Minibinder design against a DUF2203 domain-containing protein

The target was a DUF2203 domain-containing protein from a Chloroflexota bacterium.

Target sequence: MEPDARTFTREEAEALLPEIDRLLAEAQNLAERLRGTERQAQAEQSRARANGQVRPGAAPAVSDAERRAIGAQLSTLLERIHDMGVVLRDIRAGLIDFPSPREGRIVYLCWRRGEPFEIRWWHEIDAGFAGRRPL

Starting binder: MSEYSDFEAERLTAEQFERILERYPELRSSEGIYESADGETYALAFENEDGETVRFLLRPAAEARDLLQ

A model of the two together, with the target as the first chain:
Amino acid sequence: MEPDARTFTREEAEALLPEIDRLLAEAQNLAERLRGTERQAQAEQSRARANGQVRPGAAPAVSDAERRAIGAQLSTLLERIHDMGVVLRDIRAGLIDFPSPREGRIVYLCWRRGEPFEIRWWHEIDAGFAGRRPL
Amino acid sequence: MSEYSDFEAERLTAEQFERILERYPELRSSEGIYESADGETYALAFENEDGETVRFLLRPAAEARDLLQ
């Protein structure tokens, strides 16, 4: 953790959870849509090859503009989360960490979407979710 | 623990991003979206409103996989 990185008390982290929950819900939705457009493109390409109908200039199976728009929106949400000083560990699980001072060192306060809007867990920087301990 | 398999949902420098693309050439490239064949890993590079390129790596954390069940 860099010396200039933001740190959080338990109370400061808890205050952000409602906003983070909303941002994560949108990010999860965008990530899932992005995966769906990839599966569509693959399925349409496979059908076109099987039918022998692919010609120069054929319309793409899934719009590149649609994928780019989803990617750009997701990037905006990720940048906002990052700028709050929060570490997003896993978008699908909705897992985040807040850097926090504890006993003369920096640790992570740990929260996952679906838990109450309370910080109940912490772990050492190198321990991850599996190593989290109750506050 | 793992220093390198922990490229989770992180903001990357341009140098880090280049290393990801070089190390994992199988990632598909599509106008700022680089995606693994299984659809679980993405690298994103998009310009923000200030004209800066912002780069992220998204991948499932190994320890968090059980939470999706």

All structures and binding effects here are model predictions, and experiments might show something different.

Round 1. The binder bearing phenylalanine 7 to leucine and proline 60 to phenylalanine, both in loops, was predicted to outperform the starting design. Pro60 had only grazed target Asp90, whereas Phe60, in a shifted pose, rested against target Ala31, Arg35 and Ile91. Position 7 made no lasting contact before or after. The added nonpolar contact was a plausible cause, though neither substitution was tested alone. Both were kept, making this design the incumbent.

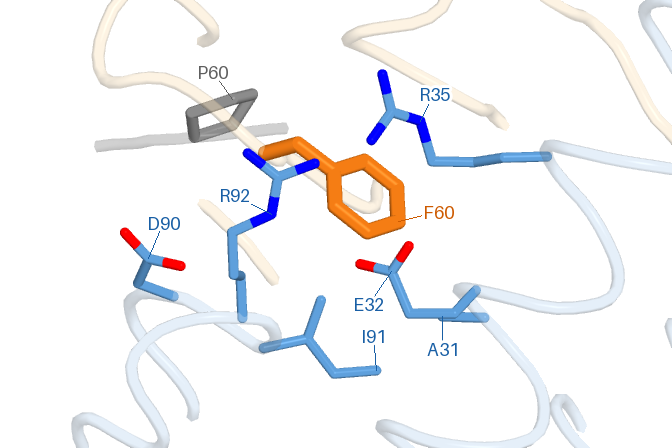
Proline 60 to phenylalanine near target Ala31, Arg35 and Ile91, with the old side chain gray, the new one orange and target residues blue. The close-ups each come from a single predicted structure, whose polar contacts are dashed; the text counts only contacts that most of the models share.

Round 2. The arginine 59 to lysine mutant, altered in strand 5, looked like a step backward in the predictions. Arg59 had brushed target Ile91, while Lys59 lay near the like charge of target Arg92. Binder Gly39 also lost its backbone hydrogen bond to target Arg35, and Phe60 left target Ile91. Both side chains are positive, so charge placement may have been the problem.

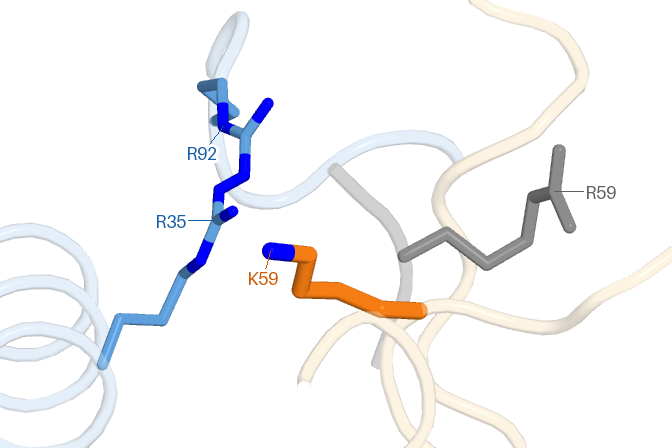
Arginine 59 to lysine, with target Arg35 and Arg92.

Round 3. Relative to the incumbent, glutamate 31 to histidine was expected to bind far worse. In its loop, binder Glu31 had formed a salt bridge with target Arg68, which a mostly neutral histidine could not replace. That loss may have contributed, but the mutant gave no reliable pose to inspect.

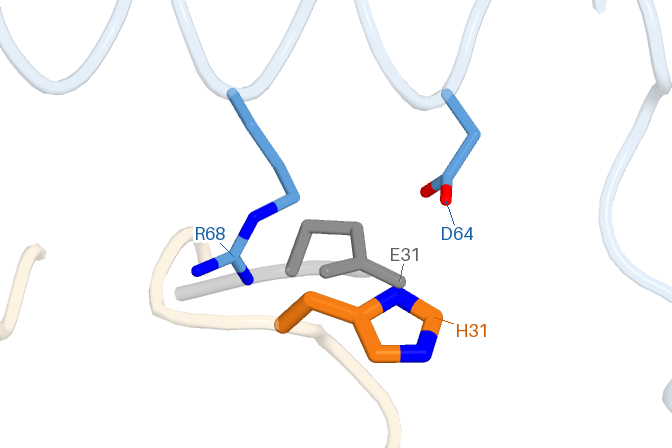
Glutamate 31 to histidine, with target Asp64 and Arg68.

Round 4. Following alanine 9 to tryptophan in strand 1 and leucine 44 to phenylalanine in strand 4, modelled binding was much weaker. Ala9 had lain against target Leu88, sharing a backbone hydrogen bond with it, and Leu44 had touched target Leu74. The mutant could not be placed with confidence. Either ring might have crowded a close fit, but their effects could not be separated.

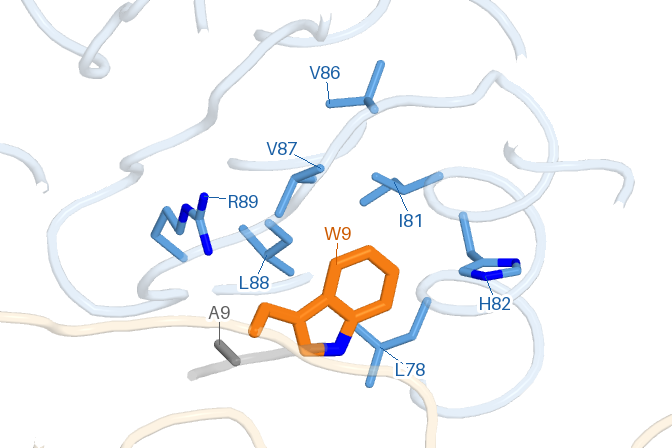
Alanine 9 to tryptophan, with target Leu78, His82 and Leu88 among the residues drawn.

Round 5. With leucine 44 to tyrosine, computed binding came out far weaker than for the incumbent. No dependable pose replaced the one in which binder Leu44 met target Leu74. This time the strand 4 substitution stood alone, and both designs with a ring here had fared badly, suggesting that this nonpolar spot on the target helix had little room for an aromatic.

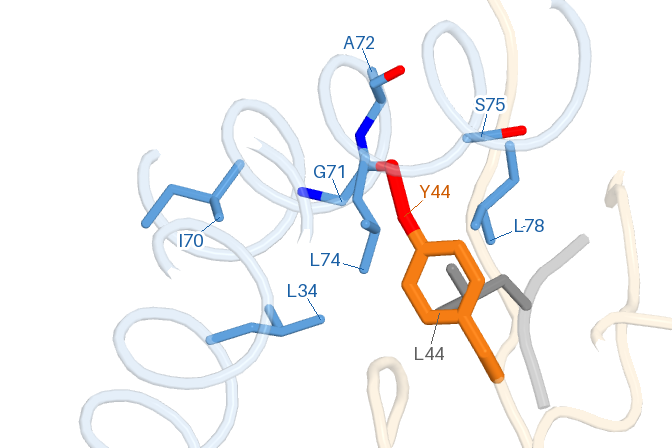
Leucine 44 to tyrosine, with target Gly71, Leu74, Ser75 and Leu78.

Round 6. The binder bearing phenylalanine 56 to tryptophan, in strand 5, was predicted to outperform the incumbent by a wide margin. Trp56 retained phenylalanine's contacts with target Leu78 and Glu79, reached His82 and hydrogen-bonded to Glu79. The larger ring and its NH donor probably suited this partly greasy, partly polar patch.

The pose shifted too, giving binder Leu7 a backbone-to-backbone hydrogen bond with target Ile91. Binder Ile33, Gly39 and Asn48 lost their respective contacts with target Leu34, Arg35 and Glu79. Trp56 was carried forward.

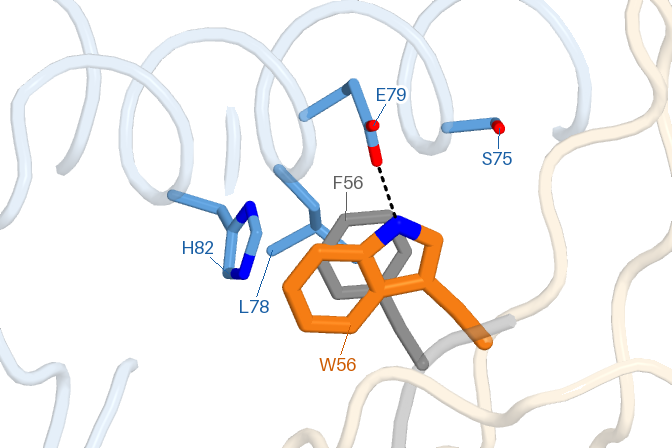
Phenylalanine 56 to tryptophan, with target Leu78, Glu79 and His82.

Round 7. The mutant combining tyrosine 42 to tryptophan in strand 4 with valine 54 to lysine in strand 5 looked like a large step backward in the model. Trp42 still touched target Leu34 but traded Arg35 for Glu38. Lys54 lay against target Glu79 as valine had, without forming a salt bridge. These modest changes did not explain so large a drop or show which substitution caused it.

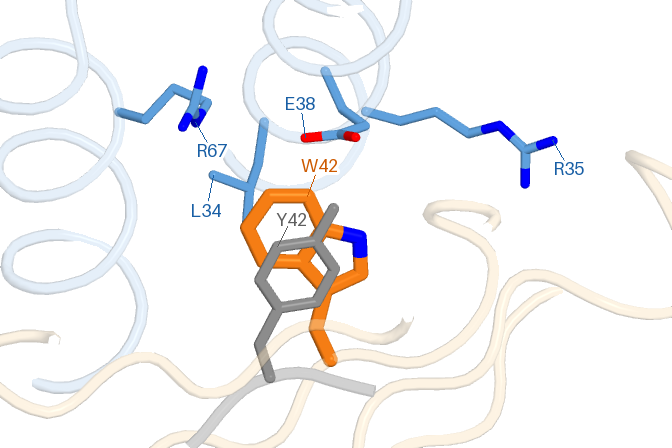
Tyrosine 42 to tryptophan, with target Leu34, Arg35 and Glu38.

Round 8. Relative to the incumbent, phenylalanine 60 to leucine was predicted to bind worse. The loop's ring had covered target Ala31 and Arg35, whereas leucine held no stable contact. Binder Glu40 also lost its salt bridge to target Arg35, although binder Ala9 gained contact with target Leu88 and Leu44 with target Ser75. Since neither proline nor leucine had settled here, the site seemed to need phenylalanine's reach and flat face.

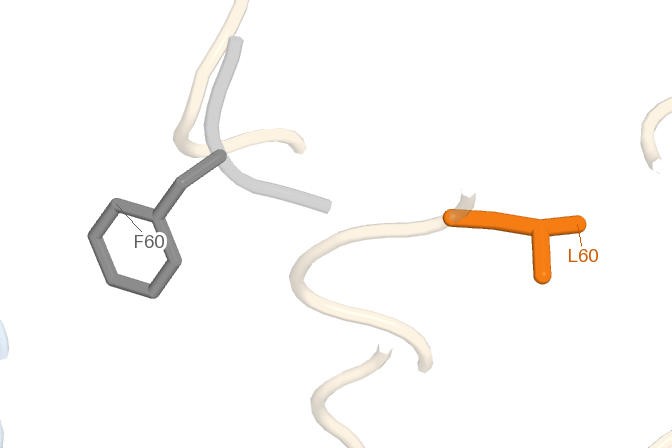
Phenylalanine 60 to leucine, with the old binder laid onto the new pose and no target residue close enough to draw.

Round 9. Following isoleucine 33 to methionine in strand 3, the binder was expected to bind about as strongly as before. Ile33 had touched target Arg67, and the longer methionine added Leu34 and Arg68. Binder Arg28 gained a salt bridge to target Asp64, but Glu31 lost its bridge to target Arg68 and Tyr42 left target Arg35. Binder Leu44 moved from target Leu74 to Gly71 as Leu58 picked up Leu74. Gains and losses apparently cancelled, and Ile33 stayed.

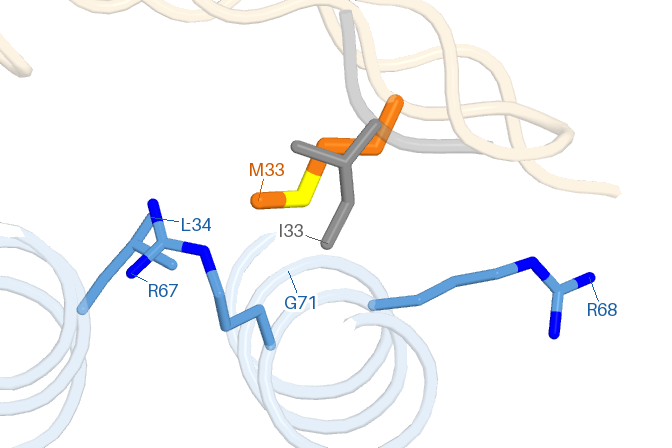
Isoleucine 33 to methionine, with target Leu34, Arg67 and Arg68.

Round 10. With phenylalanine 46 to tyrosine in strand 4, modelled binding came out weaker than for the incumbent. Phe46 had lain along the target helix over Arg68, Gly71, Ala72 and Ser75, where small side chains left room for a ring. Tyr46 lost the Arg68 contact and gained no hydrogen bond, so its hydroxyl may have disturbed the fit for no return.

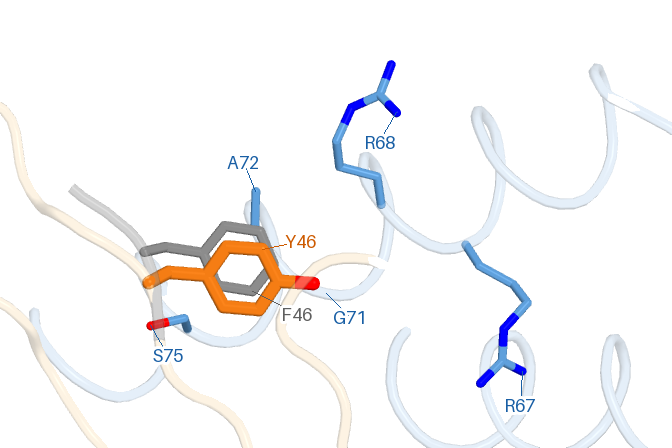
Phenylalanine 46 to tyrosine, with target Arg68, Gly71, Ala72 and Ser75.

Round 11. The binder bearing alanine 9 to leucine was predicted to underperform the incumbent badly. Ala9, in strand 1, had touched target Leu78 and Ile91; leucine kept both and added Leu88. The contacts alone did not explain the result. Together with the tryptophan design of round 4, it suggested that only a small side chain fitted comfortably this close to the target strand.

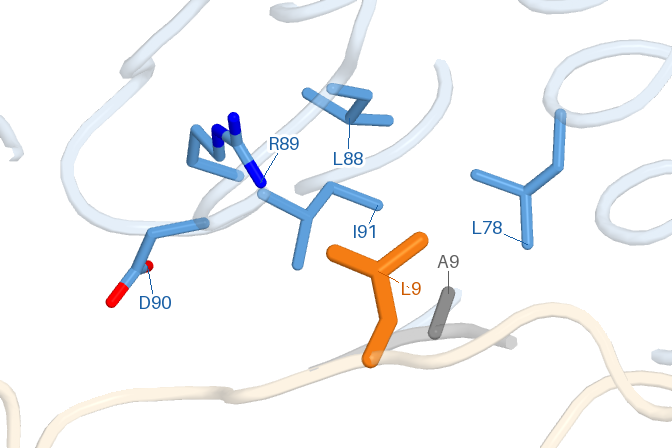
Alanine 9 to leucine, with target Leu78, Leu88 and Ile91.

Round 12. The aspartate 6 to proline mutant looked like an improvement in the predictions. In the N-terminal loop, Asp6 had touched target Arg92 and made a backbone hydrogen bond to target Asp90, but had also put two negative charges close together. Pro6 simply rested on Asp90. Binder Tyr4 now hydrogen-bonded to target Asp90 and lay against Arg92, which also gained a hydrogen bond with the backbone of binder Ser5. Relieving the repulsion and stiffening the loop may both have helped, and Pro6 joined the incumbent.

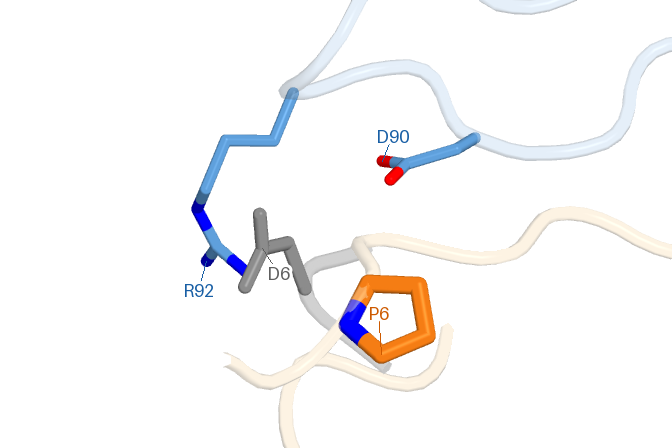
Aspartate 6 to proline, with target Asp90 and Arg92.

Round 13. Relative to the incumbent, alanine 61 to proline was expected to bind far worse. Neither residue made lasting target contact from this loop, yet binder Tyr4 and Ser5 lost their new interactions with target Asp90 and Arg92. The effect was presumably indirect, perhaps because proline forced a backbone shape that unsettled the N-terminal segment.

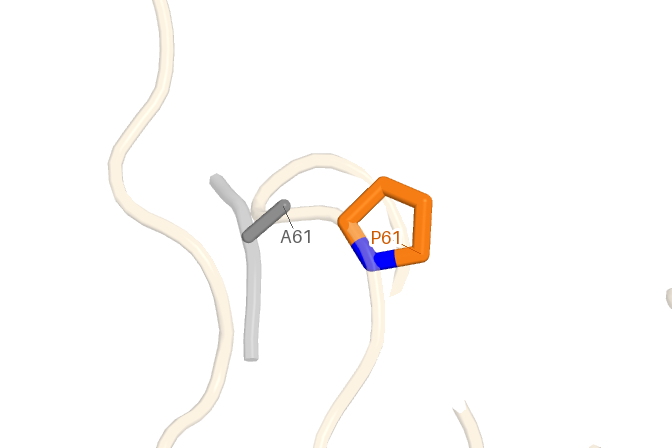
Alanine 61 to proline, with the old binder laid onto the new pose and no target residue near enough to show.

Round 14. Following leucine 12 to isoleucine, computed binding was about as strong as before. This binder loop position had no persistent target contact with either residue, so exchanging similar nonpolar side chains probably mattered little. Leu12 was retained.

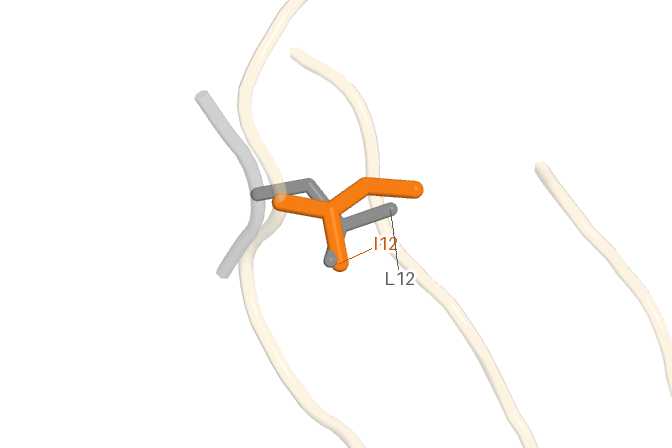
Leucine 12 to isoleucine, with no target residue within drawing range.

Round 15. With serine 30 to lysine in strand 2, predicted binding came out weaker than for the incumbent. Ser30 had only skimmed target Asp64, and lysine formed a salt bridge with it, while binder Ile33 lost a contact it then had with target Leu34. A bridge at the rim, competing with water, may have been worth less than the nonpolar contact.

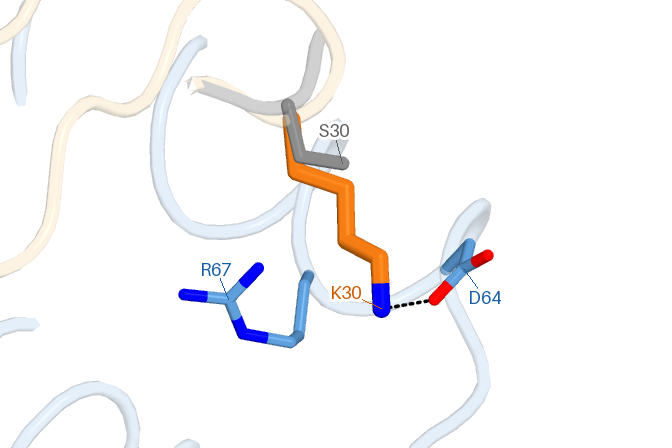
Serine 30 to lysine, with target Asp64 and Arg67.

Round 16. The binder bearing glutamate 31 to tyrosine was predicted to underperform the incumbent. Tyr31 lay against target Asp64 and Arg68, removing the loop's like-charge encounter with the former but also its salt bridge to the latter. Binder Tyr4 gained contact with target Ala93, while Pro6 left target Asp90 and Ile33 left target Leu34. Histidine had also fared poorly here, suggesting that the bridge outweighed the repulsion.

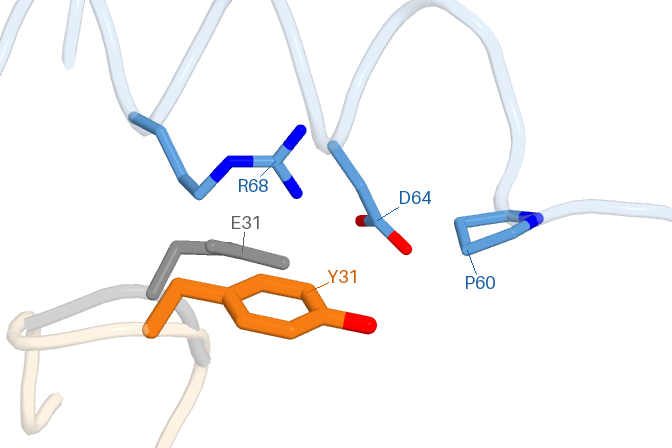
Glutamate 31 to tyrosine, with target Asp64 and Arg68.

The best design overall was the incumbent from round 12, carrying aspartate 6 to proline, phenylalanine 7 to leucine, phenylalanine 56 to tryptophan and proline 60 to phenylalanine. It was predicted to bind far better than the start, with a confidently modelled interface.

Final binder: MSEYSPLEAERLTAEQFERILERYPELRSSEGIYESADGETYALAFENEDGETVRWLLRFAAEARDLLQ

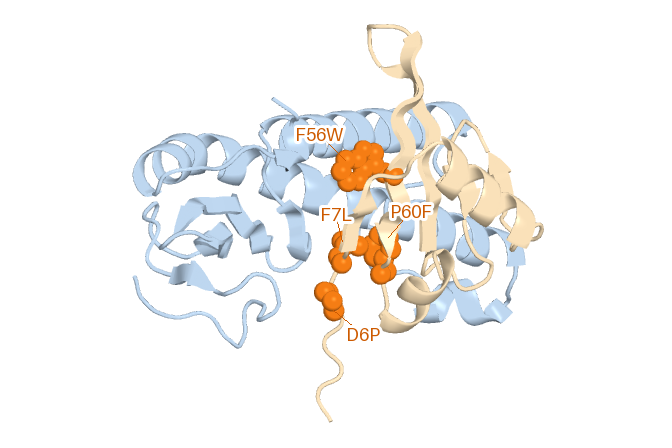
The whole final complex, with the target pale blue, the binder pale orange and side chains that differ from the start as orange spheres.

The predictions favored a binder with closely matched nonpolar side chains facing the target's helices. Binder position 56 preferred tryptophan against target Leu78, Glu79 and His82, and its hydrogen bond to Glu79 accompanied the largest gain. Phenylalanine suited position 46, over target Gly71 and Ala72, and position 60, against target Ala31 and Arg35. Position 44 preferred leucine beside target Leu74, position 9 preferred alanine, and position 33 accepted isoleucine or methionine. Binder Tyr42 also covered target Leu34 and Arg35, though it was never varied alone.

Around this core, the models favored an acid at binder position 31 to pair with target Arg68, and proline over aspartate at position 6, letting binder residues 4 to 7 lie along target Asp90, Ile91 and Arg92. Further salt bridges, not tested directly, joined binder Arg11, Arg28, Glu35 and Glu40 to target Glu79, Glu38, Arg67 and Arg35, respectively.

The predictions argued against bulk at binder position 9, rings at 44, a hydroxyl on the ring at 46, lysine at 30 or 59, and proline at 61. An extra contact was no guarantee of better predicted binding, especially when it displaced others.